The target is an HPt (histidine phosphotransfer) domain-containing protein from an unclassified Treponema, possibly just one domain of it. The site is largely helical, mixing charged and hydrophobic side chains.

Target sequence: MTVKEVYEQTNSDYEDAMERLGSEKLISKYLLKFMDLTDYSDMINSIQIKDWDGGFKASHNLKGIALNMSFTELARSGSELCDTMRHGAPKTDISELVSKVSSDYKTIMNILEKYKEEM

The starting antibody Fv: VH: QVQLVQSGAEVKKPGSSVKVSCKASGGSFSDYAIGWVRQAPGQGLEWMGVILALYDYTDYPQRFQGRVTITADESTATAYMELRSLRSDDTAVYYCARGLNRGLVLGPYAYWGQGTLVTVSS VL: DIQMTQSPSSLSASVGDRVTITCRASDMDTLELNWYQHKPGEAPKLLIYSADTLQTGVPSRFSGSGSGTDFTLTINNLQPEDFATYYCQQITFRTLSFGGGTKVEIK

Binder residues carry H: for heavy chain or L: for light, while target residues have no prefix. Numbering is sequential along each chain. Every structure and binding effect here, however plausible, is computed rather than measured. Each mutant is compared with the reference, the best design so far.

H:Tyr55 rests on Leu67, and H:Tyr57 on His60, Lys63 and Gly64. Does changing H:tyrosine 55 to tryptophan and H:tyrosine 57 to aspartate weaken or strengthen the grip?

Prediction: Neither, the grip is essentially unchanged, and the reference stays. Tryptophan still covers Leu67, but aspartate only grazes the target, and H:Thr58 loses its hydrogen bond to His60. A new salt bridge from L:Asp29 to Lys33 may compensate.

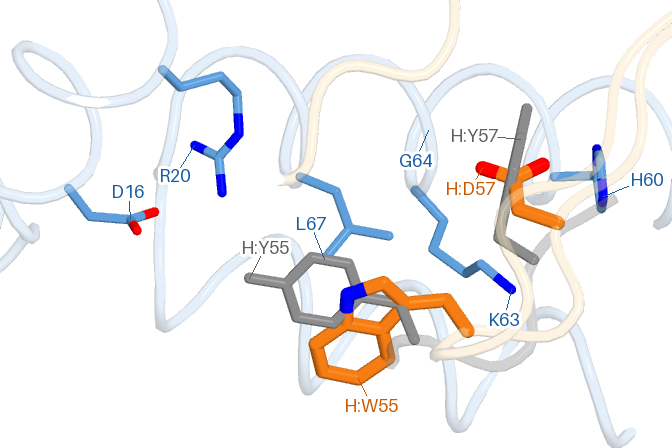
H:Tyr57 to aspartate and H:Tyr55 to tryptophan near His60, Lys63 and Leu67, with old side chains gray, new ones orange and target residues blue. Each close-up shows one of several predicted models, with close polar atoms joined by dashes; the text follows the consensus of the predictions, so the two can differ.

H:Tyr55 contacts Leu67, and the backbone of H:Val105 hydrogen-bonds to Asn68. True or false: changing H:tyrosine 55 to glutamate and H:valine 105 to threonine makes binding less tight.

Prediction: False; it binds far more tightly, and this mutant becomes the reference. Glutamate keeps the Leu67 contact. Threonine keeps the backbone bond, adding packing and another hydrogen bond with Asn68, while L:Glu32 gains a bond to Tyr30. These additions may explain the gain, though neither substitution is tested alone.

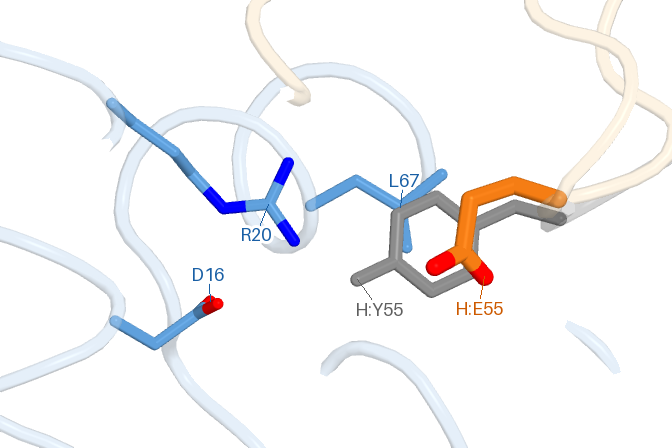
H:Tyr55 to glutamate, with Asp16, Arg20 and Leu67.

H:Arg102 forms salt bridges with Asp16 and Glu19, and H:Leu104 touches Leu21 and Asn68. L:Phe93 nestles among Tyr30, Lys33, Phe34, Leu37, Ile65 and Met69. Assess whether changing H:arginine 102 to lysine, H:leucine 104 to glutamate and L:phenylalanine 93 to glutamate damages binding.

Prediction: It does; binding suffers badly, and no reliable complex emerges. Two hydrophobic contacts are handed to carboxylates, which are costly to strip of water, so buried charge is a likely cause.

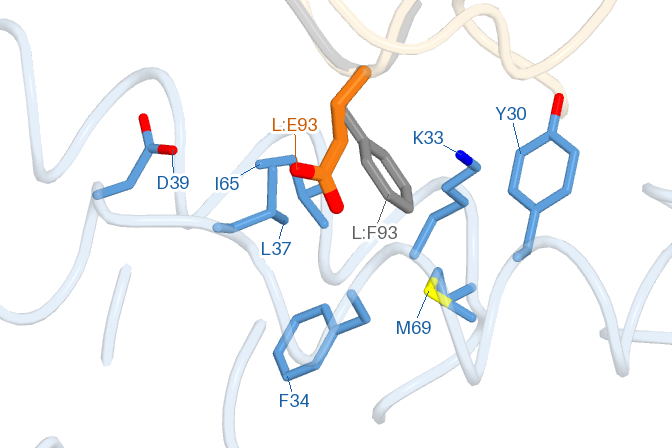
L:Phe93 to glutamate, overlaid on the reference pose among Tyr30, Phe34, Leu37, Ile65 and Met69.

The backbone of H:Gly103 hydrogen-bonds to Arg20, and L:Phe93 occupies its hydrophobic pocket. What happens to complex formation on changing H:glycine 103 to tyrosine and L:phenylalanine 93 to methionine?

Prediction: Complex formation is disfavoured. Tyrosine keeps the backbone bond and leans on Glu19 and Arg20, but methionine misses Met69, and L:Glu32 loses its bond to Tyr30. A side chain at H:103 may strain the loop, although either substitution could be responsible.

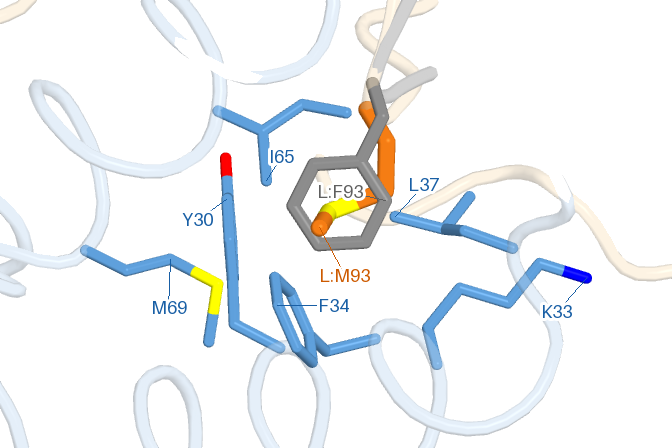
L:Phe93 to methionine, with Tyr30, Phe34, Leu37, Ile65 and Met69.

H:Tyr57 lies against His60 and Gly64, H:Arg102 pairs with Asp16 and Glu19, and H:Gly103 bonds to Arg20. If we changed H:tyrosine 57 to histidine, H:arginine 102 to asparagine and H:glycine 103 to isoleucine, would the binder lose grip?

Prediction: Yes, its grip would loosen greatly. With no dependable pose, contacts cannot assign blame. One possibility is that branched isoleucine forbids a loop shape that glycine allows.

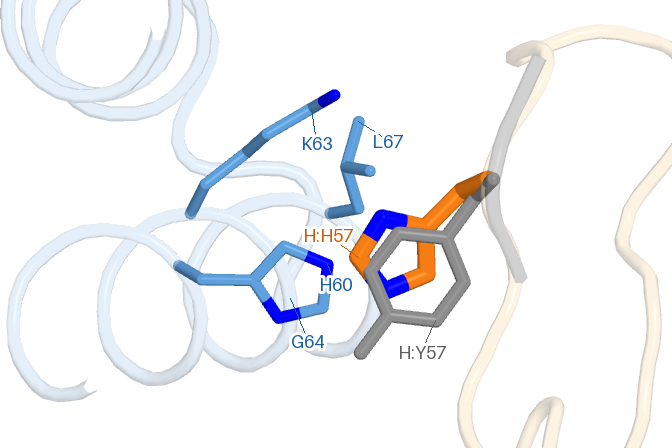
H:Tyr57 to histidine, with His60, Lys63, Gly64 and Leu67.

H:Asp59 sits against His60, while L:Thr30 brushes Lys29 and Lys33. Determine whether binding rises after changing H:aspartate 59 to threonine and L:threonine 30 to tryptophan.

Prediction: No, it falls. Tryptophan lies on Lys29, but threonine hardly reaches His60. H:Gly103 loses its Arg20 bond, and H:Leu104 trades Leu21 and Asn68 for Gly64 and Leu67. That disturbance of the third heavy-chain loop probably outweighs the added packing.

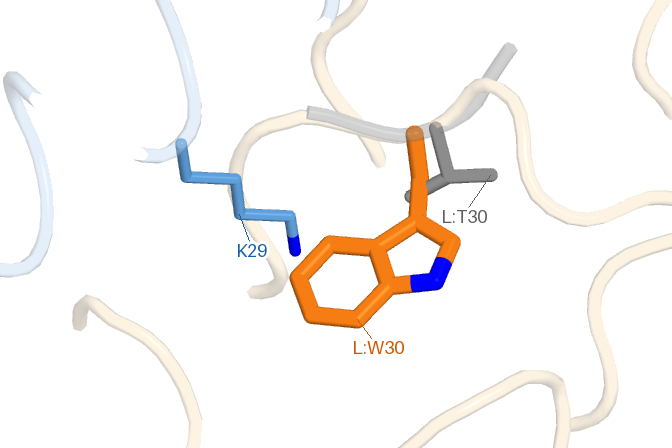
L:Thr30 to tryptophan beside Lys29.

H:Glu55 touches Leu67, H:Tyr57 covers His60 and Gly64, and H:Asn101 rests on Arg20 and bonds to its backbone. Is the grip weakened or strengthened by changing H:glutamate 55 to tyrosine, H:tyrosine 57 to threonine and H:asparagine 101 to glutamate?

Prediction: It is greatly weakened, leaving no trustworthy pose. The starting design accommodates H:Tyr55, so suspicion falls more on the other two substitutions. Glutamate, for instance, cannot donate a hydrogen bond as asparagine's amide can.

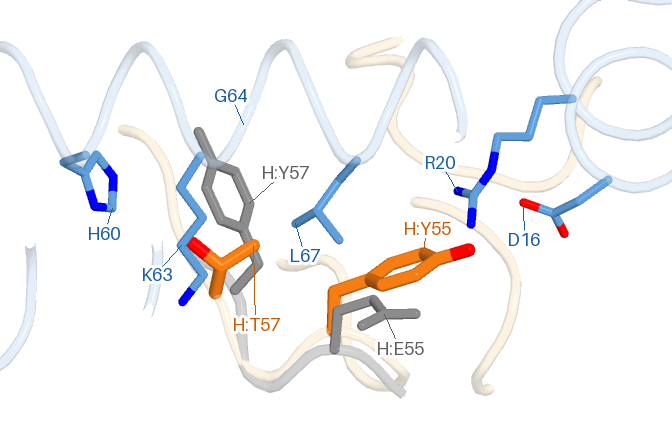
H:Tyr57 to threonine and H:Glu55 to tyrosine, overlaid on the reference pose near His60, Gly64 and Leu67.

H:Asp56 skims Lys63, H:Gly103 bonds to Arg20, and L:Glu32 touches Leu26 and hydrogen-bonds to Tyr30. True or false: changing H:aspartate 56 to glutamate, H:glycine 103 to alanine and L:glutamate 32 to lysine makes binding less tight.

Prediction: True, it binds far less tightly, and the model cannot settle on a complex. Lysine may be unwelcome near the target's Arg20, Lys29 and Lys33, and even alanine may restrict the loop.

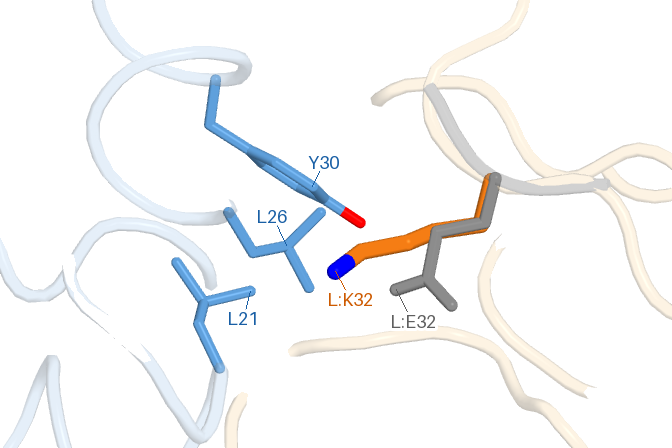
L:Glu32 to lysine, overlaid on the reference pose beside Leu21, Leu26 and Tyr30.

Again H:Gly103 holds Arg20, and L:Glu32 meets Leu26 and Tyr30. Assess whether changing H:glycine 103 to isoleucine and L:glutamate 32 to arginine damages binding.

Prediction: It does, severely. Isoleucine makes no lasting contact, and arginine leaves Leu26 and Tyr30, merely grazing Arg20. H:Arg102 loses Glu19 and H:Leu104 loses Leu21, suggesting that the loop is dislodged by bulk, charge repulsion or both.

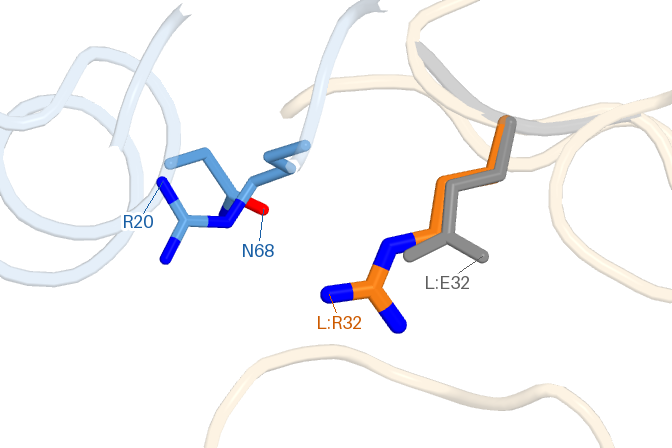
L:Glu32 to arginine near Arg20 and Asn68, with the earlier binder overlaid on the new pose.

H:Gly103 and H:Thr105 make backbone hydrogen bonds to Arg20 and Asn68 respectively. How does complex formation respond to changing H:glycine 103 to phenylalanine and H:threonine 105 to proline?

Prediction: It is strongly disfavoured, with no credible arrangement found. Proline has neither a backbone NH nor threonine's hydroxyl, and both substitutions restrict the backbone, so the loop may no longer reach its partners.

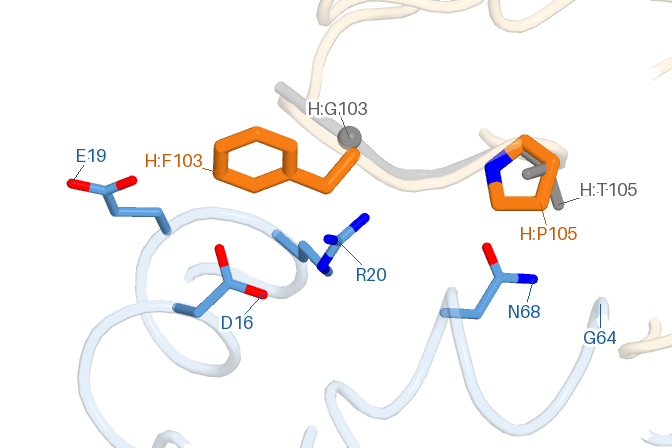
H:Gly103 to phenylalanine and H:Thr105 to proline, overlaid on the reference pose near Glu19, Arg20 and Asn68.

H:Arg102 pairs with Asp16 and Glu19, H:Thr105 engages Asn68, and L:Asp29 has no stable partner. If we changed H:arginine 102 to proline, H:threonine 105 to isoleucine and L:aspartate 29 to glutamate, would the binder lose grip?

Prediction: No, its grip would tighten, making this the new reference. Proline gives up the salt bridges and rests on Glu19, while glutamate just reaches Lys33. Isoleucine keeps the backbone bond and spreads over Gly64, Leu67 and Asn68. Broader packing and a stiffer loop may together outweigh exposed salt bridges, which often contribute little in water.

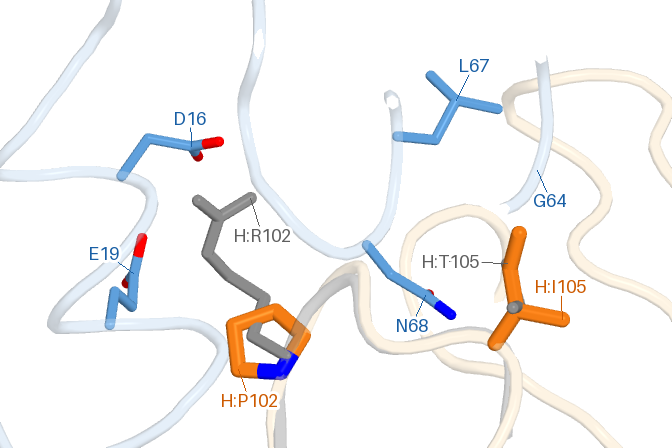
H:Thr105 to isoleucine and H:Arg102 to proline, with Glu19, Gly64, Leu67 and Asn68.

H:Glu55 touches Leu67, H:Ile105 spans Gly64, Leu67 and Asn68, and L:Arg94 forms a salt bridge with Asp39. Determine whether binding rises after changing H:glutamate 55 to tyrosine, H:isoleucine 105 to valine and L:arginine 94 to tyrosine.

Prediction: No, it falls. H:Tyr55 adds a hydrogen bond to Arg20, and L:Tyr94 bonds to Asp39 while touching Leu37, Asn61 and Ile65. Valine, however, keeps only its backbone bond. The new contacts apparently fail to repay the lost packing and charge pairing.

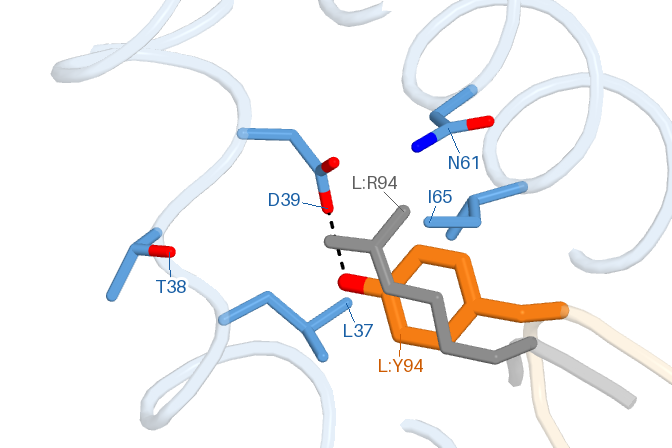
L:Arg94 to tyrosine, with Leu37, Asp39, Asn61 and Ile65.

H:Thr58 bonds through its backbone to His60, H:Asn101 engages Arg20, and L:Glu32 meets Leu26 and Tyr30. Does changing H:threonine 58 to asparagine, H:asparagine 101 to aspartate and L:glutamate 32 to lysine weaken or strengthen the grip?

Prediction: It weakens it sharply, and no convincing pose remains. Positive charge at L:32 again accompanies a large loss, this time with H:Gly103 intact, which adds to the suspicion without proving it.

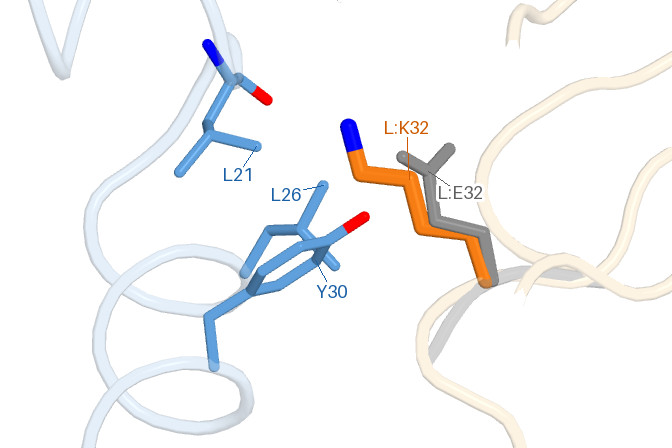
L:Glu32 to lysine, shown on the reference pose with Leu21, Leu26 and Tyr30.

H:Pro102 rests on Glu19, and the backbone of L:Met28 bonds to Lys33. True or false: changing H:proline 102 to phenylalanine and L:methionine 28 to glutamine makes binding less tight.

Prediction: True, it binds much less tightly. Both contacts survive, but the binder shifts and H:Ile105 loses its packing against Asn68. Local contacts explain little here; perhaps the large ring reshapes the loop.

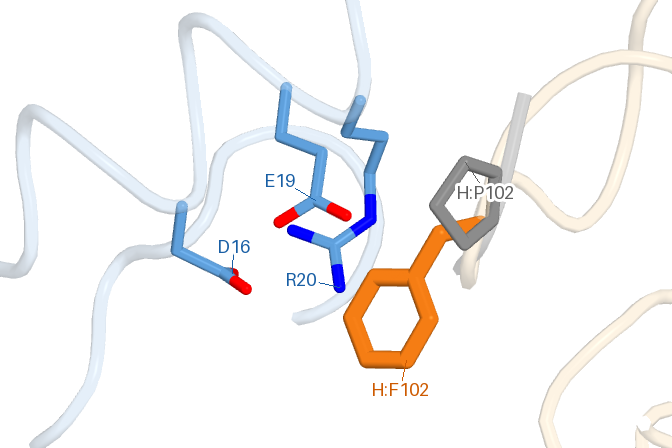
H:Pro102 to phenylalanine, with Asp16, Glu19 and Arg20.

L:Glu32 touches Leu26 and bonds to Tyr30, and L:Phe93 fills the pocket lined by Phe34, Leu37, Ile65 and Met69. Assess whether changing L:glutamate 32 to glutamine and L:phenylalanine 93 to methionine damages binding.

Prediction: It doesn't; binding improves, and this mutant becomes the reference. Glutamine keeps both contacts, and methionine keeps all but Phe34. L:Glu29 gains a salt bridge to Lys33, though H:Asn101 loses its bond to Arg20. A neutral amide may be cheaper to bury beside Leu26. Methionine is evidently tolerated, suggesting that the earlier loss with it owed more to H:Tyr103.

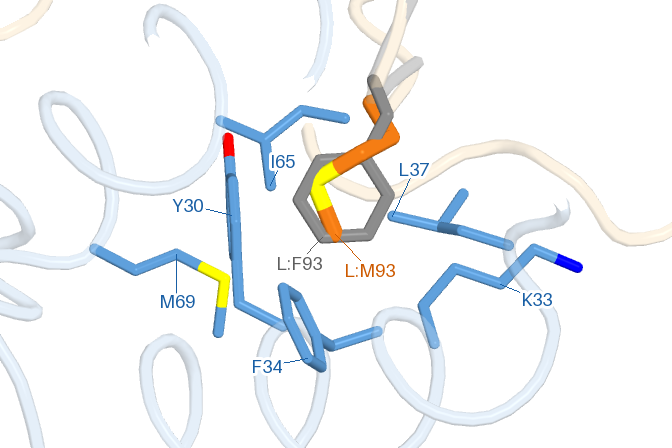
L:Phe93 to methionine amid Tyr30, Lys33, Leu37, Ile65 and Met69.

H:Asp56 skims Lys63, and L:Thr30 brushes Lys29. What happens to complex formation on changing H:aspartate 56 to glycine and L:threonine 30 to isoleucine?

Prediction: It is essentially unaffected, so the reference stays. Glycine has no regular partner and isoleucine still only brushes Lys29. Both positions probably lie too near the rim for these substitutions to matter.

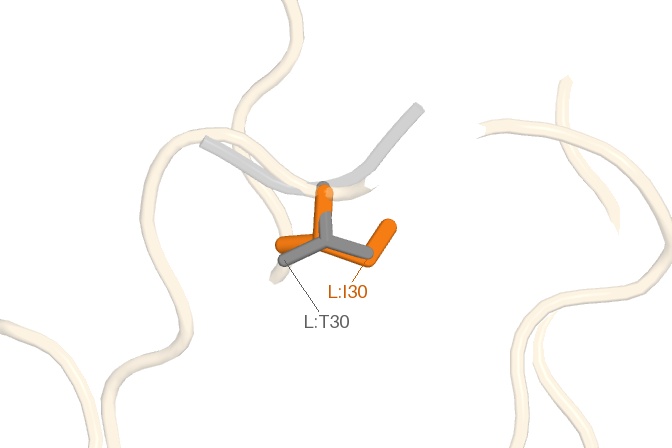
L:Thr30 to isoleucine, with no target residue close enough to draw.

H:Asp56 skims Lys63, H:Ile105 covers Gly64, Leu67 and Asn68, and L:Met93 sits in the pocket. If we changed H:aspartate 56 to lysine, H:isoleucine 105 to glutamine and L:methionine 93 to tyrosine, would the binder lose grip?

Prediction: Yes, its grip would loosen drastically, with no reliable pose. Lysine may repel Lys63, glutamine may suit Leu67 poorly, and the pocket that accepts phenylalanine may reject tyrosine's hydroxyl.

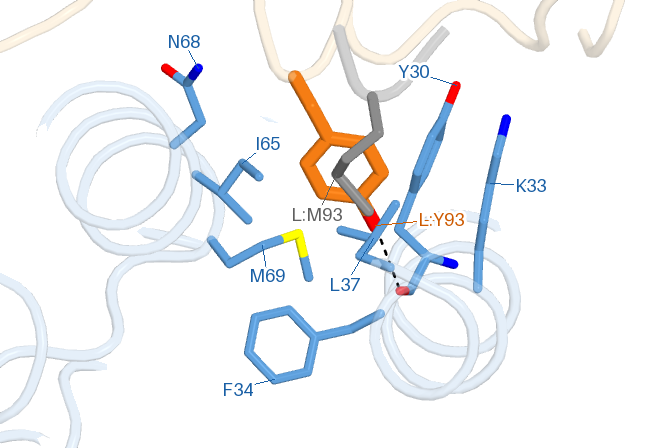
L:Met93 to tyrosine, with Tyr30, Phe34, Leu37, Ile65 and Met69.

The best design overall carries H:Glu55, H:Pro102, H:Ile105, L:Glu29, L:Gln32 and L:Met93. It has a confidently modelled interface and is predicted to bind far better than the start.

Final sequence: VH: QVQLVQSGAEVKKPGSSVKVSCKASGGSFSDYAIGWVRQAPGQGLEWMGVILALEDYTDYPQRFQGRVTITADESTATAYMELRSLRSDDTAVYYCARGLNPGLILGPYAYWGQGTLVTVSS VL: DIQMTQSPSSLSASVGDRVTITCRASDMETLQLNWYQHKPGEAPKLLIYSADTLQTGVPSRFSGSGSGTDFTLTINNLQPEDFATYYCQQITMRTLSFGGGTKVEIK

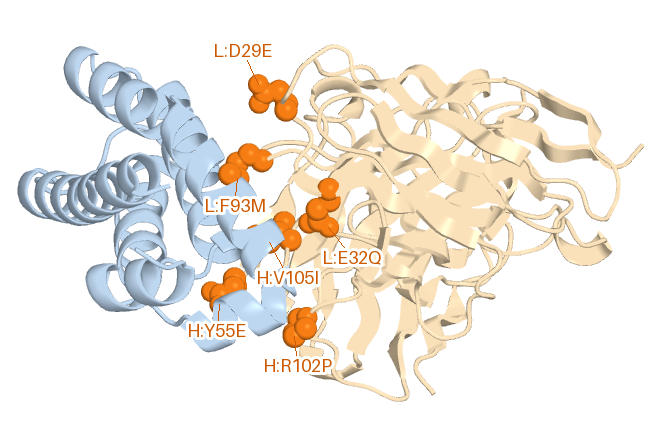
The final complex, with the target pale blue, the binder pale orange and side chains that differ from the start as orange spheres.

What, then, does this target want? The predictions favour methionine or phenylalanine at L:93, in the pocket around Leu37, Ile65 and Met69. In the third heavy-chain loop they favour compact proline at H:102, glycine at H:103, leucine at H:104 against Leu21, and isoleucine at H:105 over Gly64 and Leu67, with backbone bonds to Arg20 and Asn68 preserved. Around this core, the best design uses glutamine at L:32 to bond to Tyr30, glutamate at L:29 for Lys33, arginine at L:94 for Asp39, glutamate at H:55 against Leu67, and tyrosine at H:57 over His60.

The predictions argue against any side chain at H:103, positive charge at L:32, and charged or polar groups in the L:93 pocket. Because every substitution comes with others, these preferences are inferred from combinations.